Reshaping a minibinder against a carboxyltransferase domain

This site on a carboxyltransferase domain-containing protein from Pseudomonadota poses a mixed chemical problem. Hydrophobic side chains lie among charged groups and exposed loop backbone, so a binder must cover the greasy surface while supplying partners for the polar atoms it takes away from water. All structures and outcomes here are computed rather than measured, and real binding may differ.

Target sequence: MLRKPDMTKPPVLISEMGESALLIQSEGPMSLDVQRLYWALDRVCHDLPGVTETVLGVHSLLLRFDPQAELADAAAHLQDLWQEIGPAEGRGRLVEVPVHYGGAGGEDLQELAASHGLSVGEVVELHSAPTYIVFALGSQPGFPYLGGLDPRLVTARRASPRQRVEEGSVVIGGEQAGVIARTSPSGWHIIGATRVRLFDLDREEPALLQPGDQLRFSVEKVSE

Starting binder, 63 residues: MFFFFNLFAKVYSKNSTSALVYDEDFRVLAYIRFFRLDDGSGRWRLEIYFLDDDRSVTFEFKF

This is the structural model for those sequences.
């Protein structure tokens, strides 16, 4: 009998991915409450016998096991663990990201402001005011999926993505704020640039940010 | 359109990159591993596993 009623905890789907991995995931809109459950699950699963790797996503966690593991037994155990787990407490550190808004490195700032009926200054204030939360890291090394973008700045991705968006570009795409971790194609709107390196193999921890960390954008300069 | 698909999240280390590939609704499509073999060869292996399909793809590389 389950001890922990979860009146708000979503159901999960557990799937095999290849011969040695399980995926546990929940459907639904992006929710910090749900993500805190996945943060907690990730931490506990690091210590499970036979688990060789975890990959944390948004509302999802992948576990890789030793080849000798019995996935059906692991899946049953994982289902039980989900029912018992409580949400992780936020203990991430605060990381400041100084931004030069606008100009050559923020080429979409004026257009984005105009499309919302806002001044450049208002966009900068709305973008830099929140403390953002890192939900998970993306496939670009160190790219954060941030929660906390002001709804007034939500901007659909470009219909025609740029072929080249420079590392360090501070961007908005859909409901998410972001920082481009590596020069790549992107349809996100470029509102500024930072010299902070989100990924650096020479650091003890190559990724600057980790799930649960807080991020604030500080205004270094605004060019209109 | 690429920016409507292939949202990624991952755990990163020096010798291993793993990623989950998502659609626009944050539904997982695939799991990718790219890692250095532990056999001293200098070879790397790329594995791709698809959620709704028993297919997997494996490649090996030397850089």
């Amino acid at each position: 009998m389950l001890r922990k009623p979860d009146m708000t905890k979503p159901p999960v789907l557990i799937s095999e991915m290849g011969e040695s991995a399980l995926l546990i995931q929940s459907e639904g809109p992006m929710s910090l409450d749900v993500q805190r459950l996945y943060w907690a699950l990730d931490r506990v699963c690091h210590d499970l016998p036979g688990v060789t790797e975890t990959v944390l996503g948004v509302h999802s966690l992948l576990l890789r096991f030793d080849p000798q593991a019995e996935l059906a037994d692991a899946a049953a155990h994982l289902q039980d663990l989900w029912q018992e787990i409580g949400p992780a407490e936020g203990r991430g550190r605060l990381v400041e990201v100084p931004v030069h808004y606008g100009g050559a490195g923020g080429e979409d700032l004026q257009e984005l402001a105009a499309s919302h009926g806002l001044s450049v200054g208002e966009v900068v204030e709305l973008h830099s005011a929140p403390t953002y939360i890192v939900f998970a890291l993306g496939s670009q090394p160190g790219f954060p999926y941030l929660g906390g973008l002001d709804p007034r700045l939500v901007t659909a991705r470009r219909a025609s993505p740029r072929q080249r968006v420079e590392e360090g570009s501070v961007v908005i795409g859909g409901e998410q704020a972001g920082v481009i971790a590596r020069t790549s194609p992107s349809g996100w709107h470029i509102i500024g640039a930072t010299r902070v390196r989100l990924f650096d193999l020479d650091r003890e921890e190559p990724a600057l940010l980790q799930p649960g960390d807080q991020l604030r954008f500080s205004v270094e300069k605004v060019s209109e | 359109m690429f920016f409507f698909f292939n949202l990624f999240a991952k755990v990163y280390s020096k010798n291993s990159t793993s990623a989950l590939v998502y659609d626009e609704d944050f539904r997982v499509l695939a799991y990718i591993r790219f890692f250095r073999l532990d056999d001293g060869s200098g070879r790397w292996r790329l594995e791709i596993y698809f959620l709704d399909d028993d297919r997997s793809v494996t490649f090996e590389f030397k850089f």

Initially, binder L20 and Y31 cover a patch that includes target M17, L23, V55 and L62, while the binder's first strand pairs with the backbone of target L137 and S139. Each mutant is made from, and compared with, the best design so far, called the incumbent. Residues belong to the binder unless marked as the target's.

1. L7I with L51Y ranks higher than the start and becomes the incumbent. In a loop, Y51 keeps leucine's contact with target M17, reaches target L23 and hydrogen-bonds to target Q25, as suits a ring with a polar tip. The pose shifts: first-strand I7 takes over the backbone bonds from F8 to target S139 and Y145, and N6 engages target Y145 and R157. Either mutation could account for the gain.

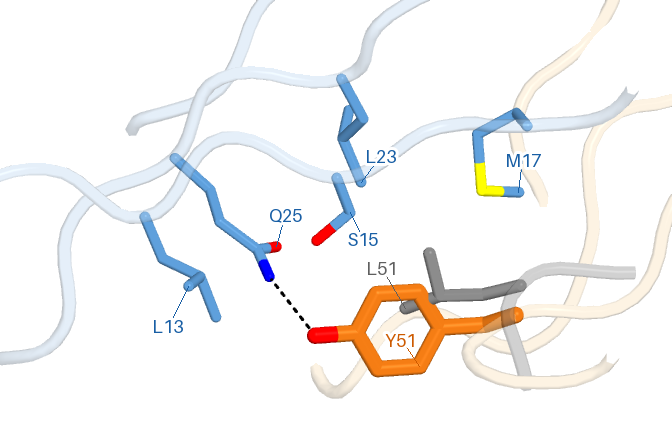
L51Y beside target M17, L23 and Q25, with the old side chain gray, the new one orange and target residues blue. Dashes in these pictures mark polar contacts in a single prediction; the text counts only contacts that most of the models share.

2. F4N with F5L leaves predicted binding essentially unchanged, so the incumbent stays. Where F4 had no stable partner in the N-terminal loop, N4 bonds to target R157 and the backbone of target R158 and G187; position 5 remains peripheral. These additions may be offset by lost hydrogen bonds from N6 to target Y145 and from K10 to target T54.

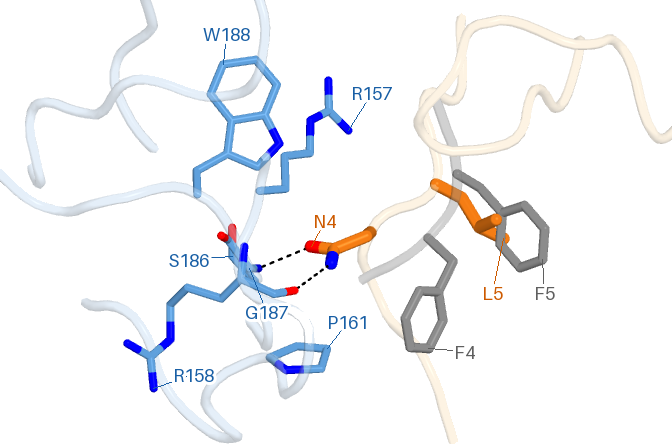
F4N and F5L near target R157, R158 and G187.

3. F3M, Y12N and S18Y together are far inferior by the score. M3 gives up phenylalanine's contact with target P161 and P185. In the first strand, N12 still bonds to target E53 but misses the backbone of target T54. In the second, Y18 trades serine's hydrogen bond to target E53 for packing against target E53, V55 and R64. K10 and Y31 also lose bonds here, suggesting a disrupted polar network.

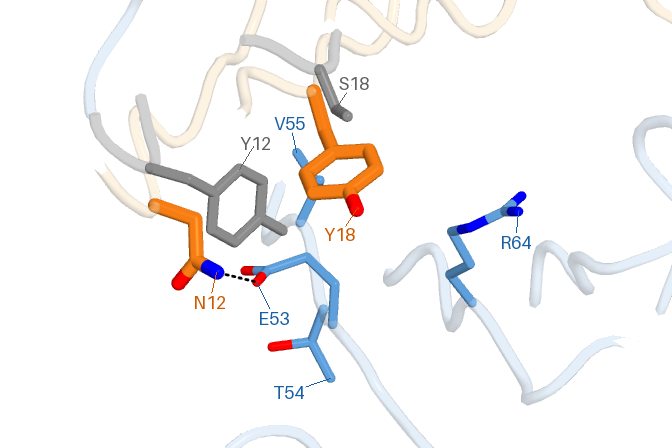
S18Y and Y12N with target E53, T54, V55 and R64.

4. F2Q, I7H and S18R are predicted to be tolerated, but bring no gain and are dropped. Position 2 stays unengaged, and R18 forms a salt bridge with target E53. H7 meets target Y145 and R157 in a shifted pose, N6 loses those partners, and the backbone bond to target S139 returns to F8. Evidently position 18 can hold a large side chain, at least a flexible, positive one.

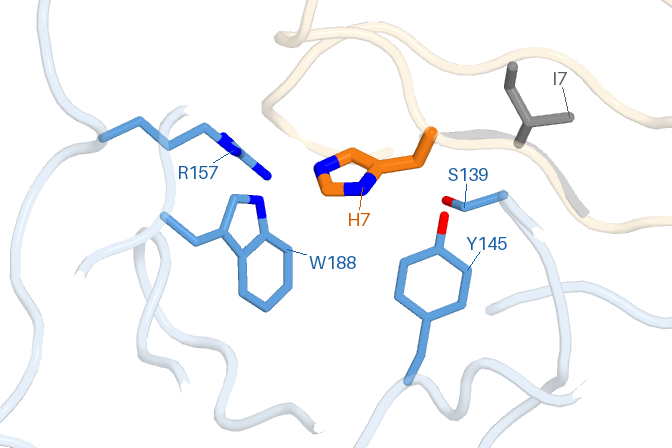
I7H among target S139, Y145 and R157.

5. With M1D and L20G, predicted affinity is much lower. Neither residue at position 1 has a lasting target contact. L20, however, sits against target L23, V55 and L62 from the second strand, whereas glycine only grazes target V55. The likely cause is a gap over this hydrophobic patch, perhaps compounded by glycine's poor fit to a strand.

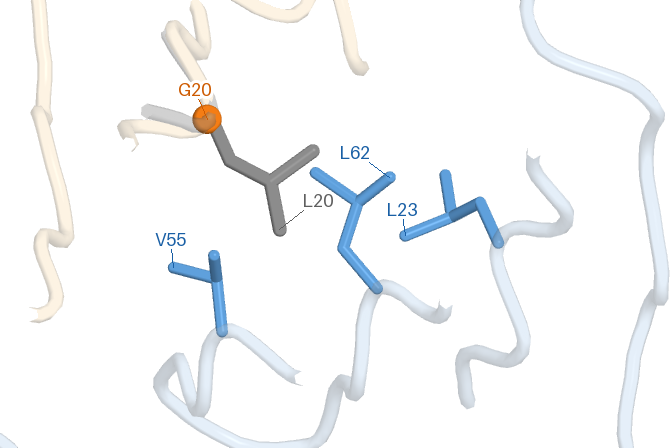
L20G opposite target L23, V55 and L62.

6. The mutant carrying F5Y, A30E and E47G ranks lower. Y5 gains a backbone bond to target R157, but the faint contacts of A30 with target M17 and E47 with target R64 disappear. K10 and Y12 also release the backbone of target T54. Positions 30 and 47 lie in strands, so a disturbed binder sheet is one possible explanation.

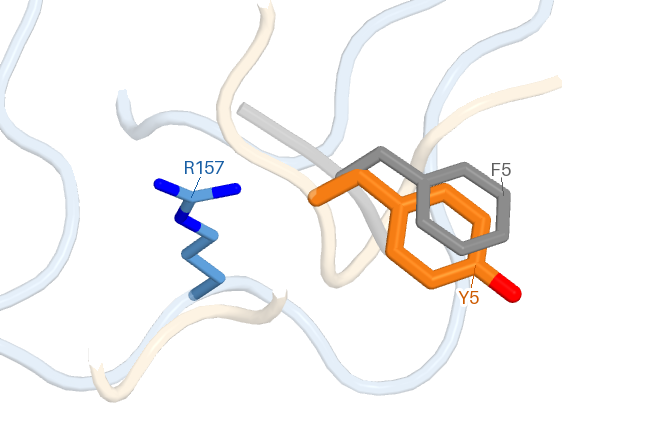
F5Y next to target R157.

7. F2I with F3L ranks about level with the incumbent and is not kept. L3 loses phenylalanine's hold on target P161 and P185, while the previously idle position 2 now rests on target P185. One hydrophobic residue in this loop appears able to stand in for its neighbor.

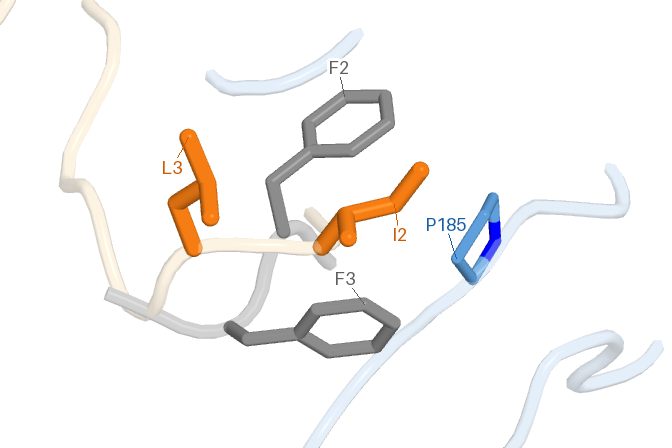
F2I and F3L near target P185, with the old binder laid onto the new pose.

8. A9E, A30G and E47D are predicted to be severely damaging. All replace strand residues that only brushed the target, and the newcomers touch it lightly or not at all. The pose moves and N6 leaves target Y145 and R157, but mutant 4 tolerates that loss. The contacts thus explain little; the low strand propensity of glycine and aspartate may contribute.

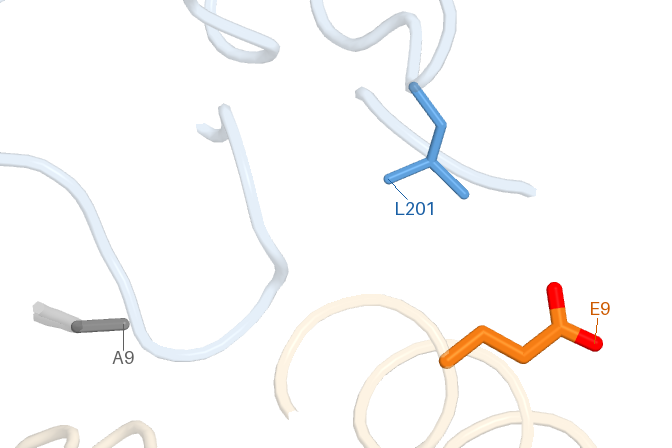
A9E near target L201, with the old binder superimposed on the new pose.

9. Predicted binding is improved by F5L, A9I and Y22Q, and all are carried forward. I9 leans on target S139, where alanine merely skimmed target L137. On the second strand, Q22 preserves tyrosine's hydrogen bond to target S60 and adds one to the backbone of target V58, a fitting job for a flexible amide. F26 also gains target M30. L5 remains marginal, making the other mutations likelier contributors, though none is isolated.

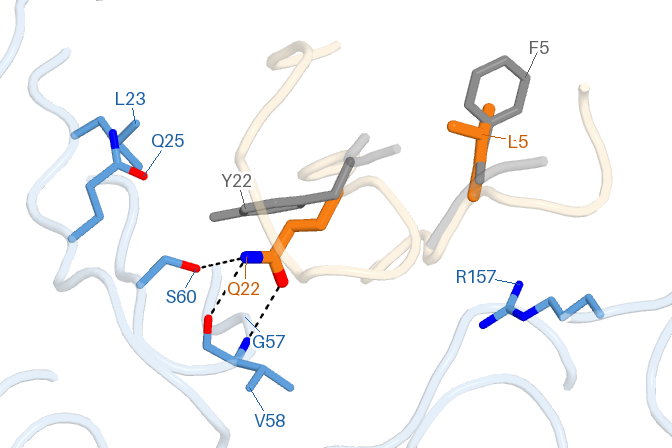
Y22Q and F5L with target V58, S60 and R157.

10. Y12Q with E24L is superior by the score and becomes the incumbent. Q12 retains tyrosine's contact with target E53 and its bond to the backbone of target T54, and adds a hydrogen bond to that glutamate. Glutamine may supply the reach that asparagine lacks in mutant 3. Loop position 24 only grazes target R157 before and after, although removing its charge could also matter.

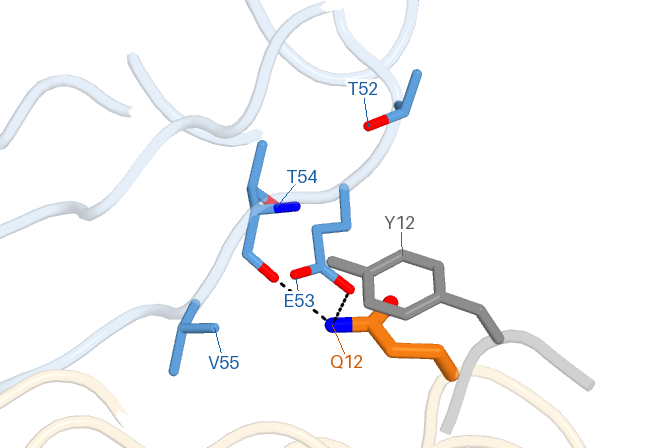
Y12Q alongside target E53 and T54.

11. N6D with R33A reduces predicted binding. D6 turns a hydrogen bond with target R157 into a salt bridge, and E47 gains a bridge to target R64. On the third strand, A33 relieves a like-charge approach to target R64, but sacrifices arginine's packing there and its salt bridge to target E53. L20 also slips off target V55. The new charge pairs apparently fail to repay these losses.

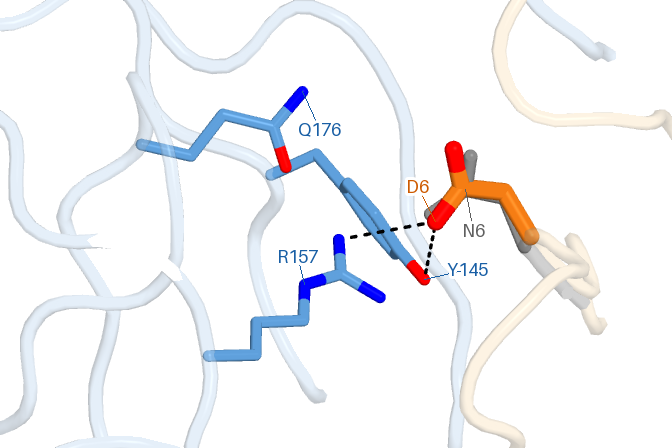
N6D with target Y145, R157 and Q176.

12. L5I, K10I and L24I give a mutant that ranks lower. I24 settles against target R157, but position 5 loses its backbone bond to that residue. I10 cannot reproduce lysine's side-chain hydrogen bonds to target T54, and Q12 lets go of the same threonine. Mutant 2 loses the K10 bonds without penalty, so the combined losses are the more plausible cause.

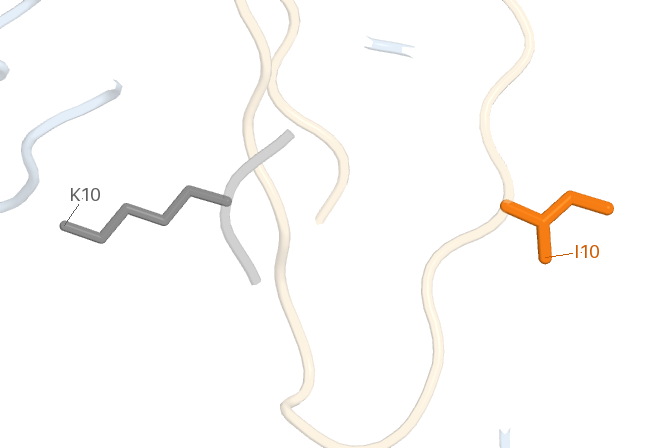
K10I, with the old binder laid onto the new pose and no target residue close enough to draw.

13. Predicted affinity is lower for L24V with A30M. V24 makes closer contact with target R157 than leucine does, while M30, despite its length, scarcely meets target M17. The binder repositions, bringing I7 against target P141 and R182 but breaking the backbone bonds from F3 and L5 to target R157. Loosening the N-terminal loop may outweigh the new packing.

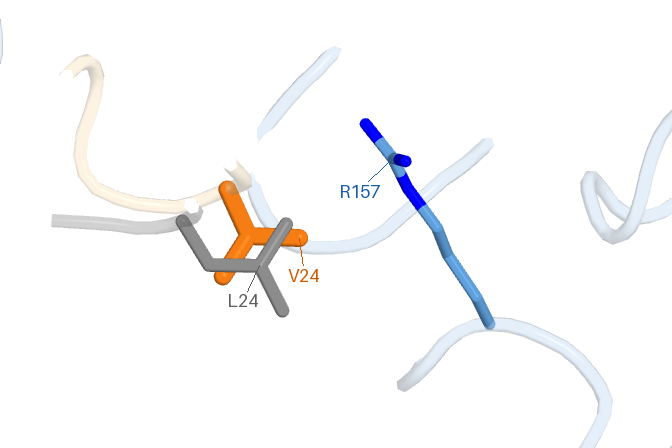
L24V beside target R157.

14. F8L with I9T is inferior by the score. The F8 ring spans target G57, V58, A136 and Y145, and I9 lies against target S139; neither replacement holds a stable contact. F3, L5 and N6 also lose their bonds to target R157. Hydrophobic bulk in this strand probably helps seat the residues preceding it.

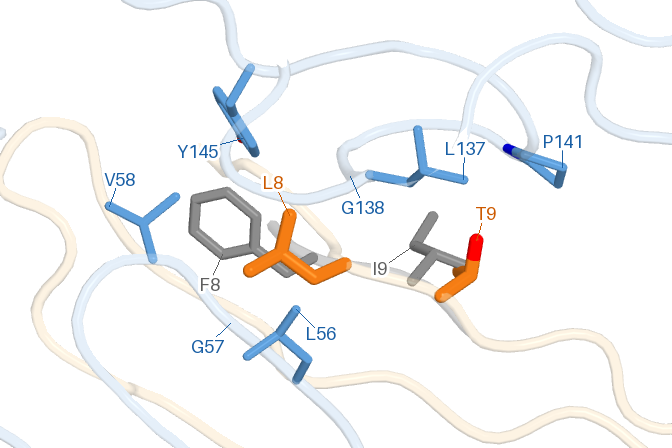
F8L and I9T facing target G57, V58 and Y145.

15. Q22Y with V28H ranks far lower. Restoring tyrosine keeps the bond to target S60 but forfeits the one to the backbone of target V58. In the loop, H28 retains valine's contact with target L23 but not target Q25, and F26 leaves target M30. Earlier incumbents accommodate Y22, which casts suspicion on the larger, more polar histidine, though the effects cannot be separated.

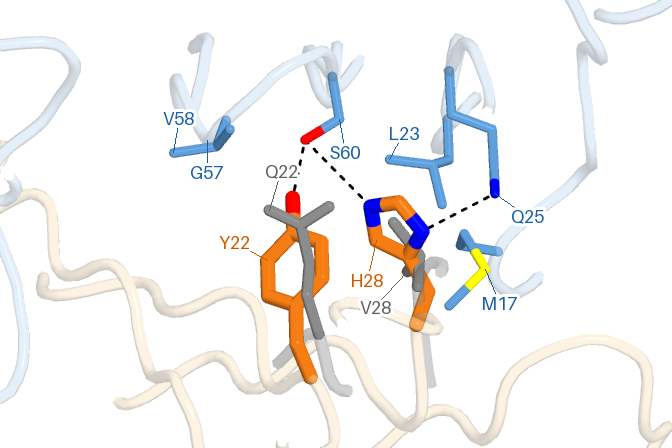
V28H and Q22Y with target L23, Q25, V58 and S60.

The best design overall is mutant 10, which ranks far higher than the start and has a confidently predicted interface. It carries F5L, L7I, A9I, Y12Q, Y22Q, E24L and L51Y.

Final sequence: MFFFLNIFIKVQSKNSTSALVQDLDFRVLAYIRFFRLDDGSGRWRLEIYFYDDDRSVTFEFKF

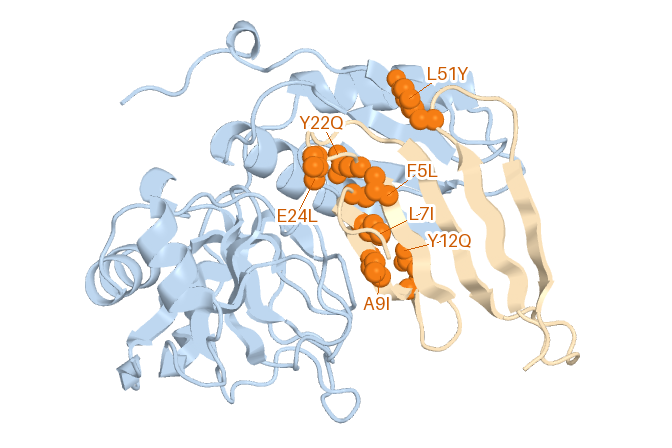
The final complex, with the target pale blue, the binder pale orange and side chains that differ from the start as orange spheres.

For this target, the predictions favor hydrophobic cover bordered by hydrogen bonds. Binder L20, V28, Y31, Y49 and Y51 supply aliphatic and aromatic surface around target M17, L23, V55 and L62. The first strand does best with backbone pairing to target S139, an aromatic ring at position 8 and a hydrophobic side chain at 9. Glutamines at 12 and 22 reach the backbone of target T54 and V58, while R33 complements target E53.

Positions 2 to 4 appear more forgiving. Although the evidence comes from combined mutations, the predictions argue against shrinking positions 8, 20 or 33, putting glycine in the strands, placing histidine at 28, or stripping hydrogen-bond partners from target E53 and T54.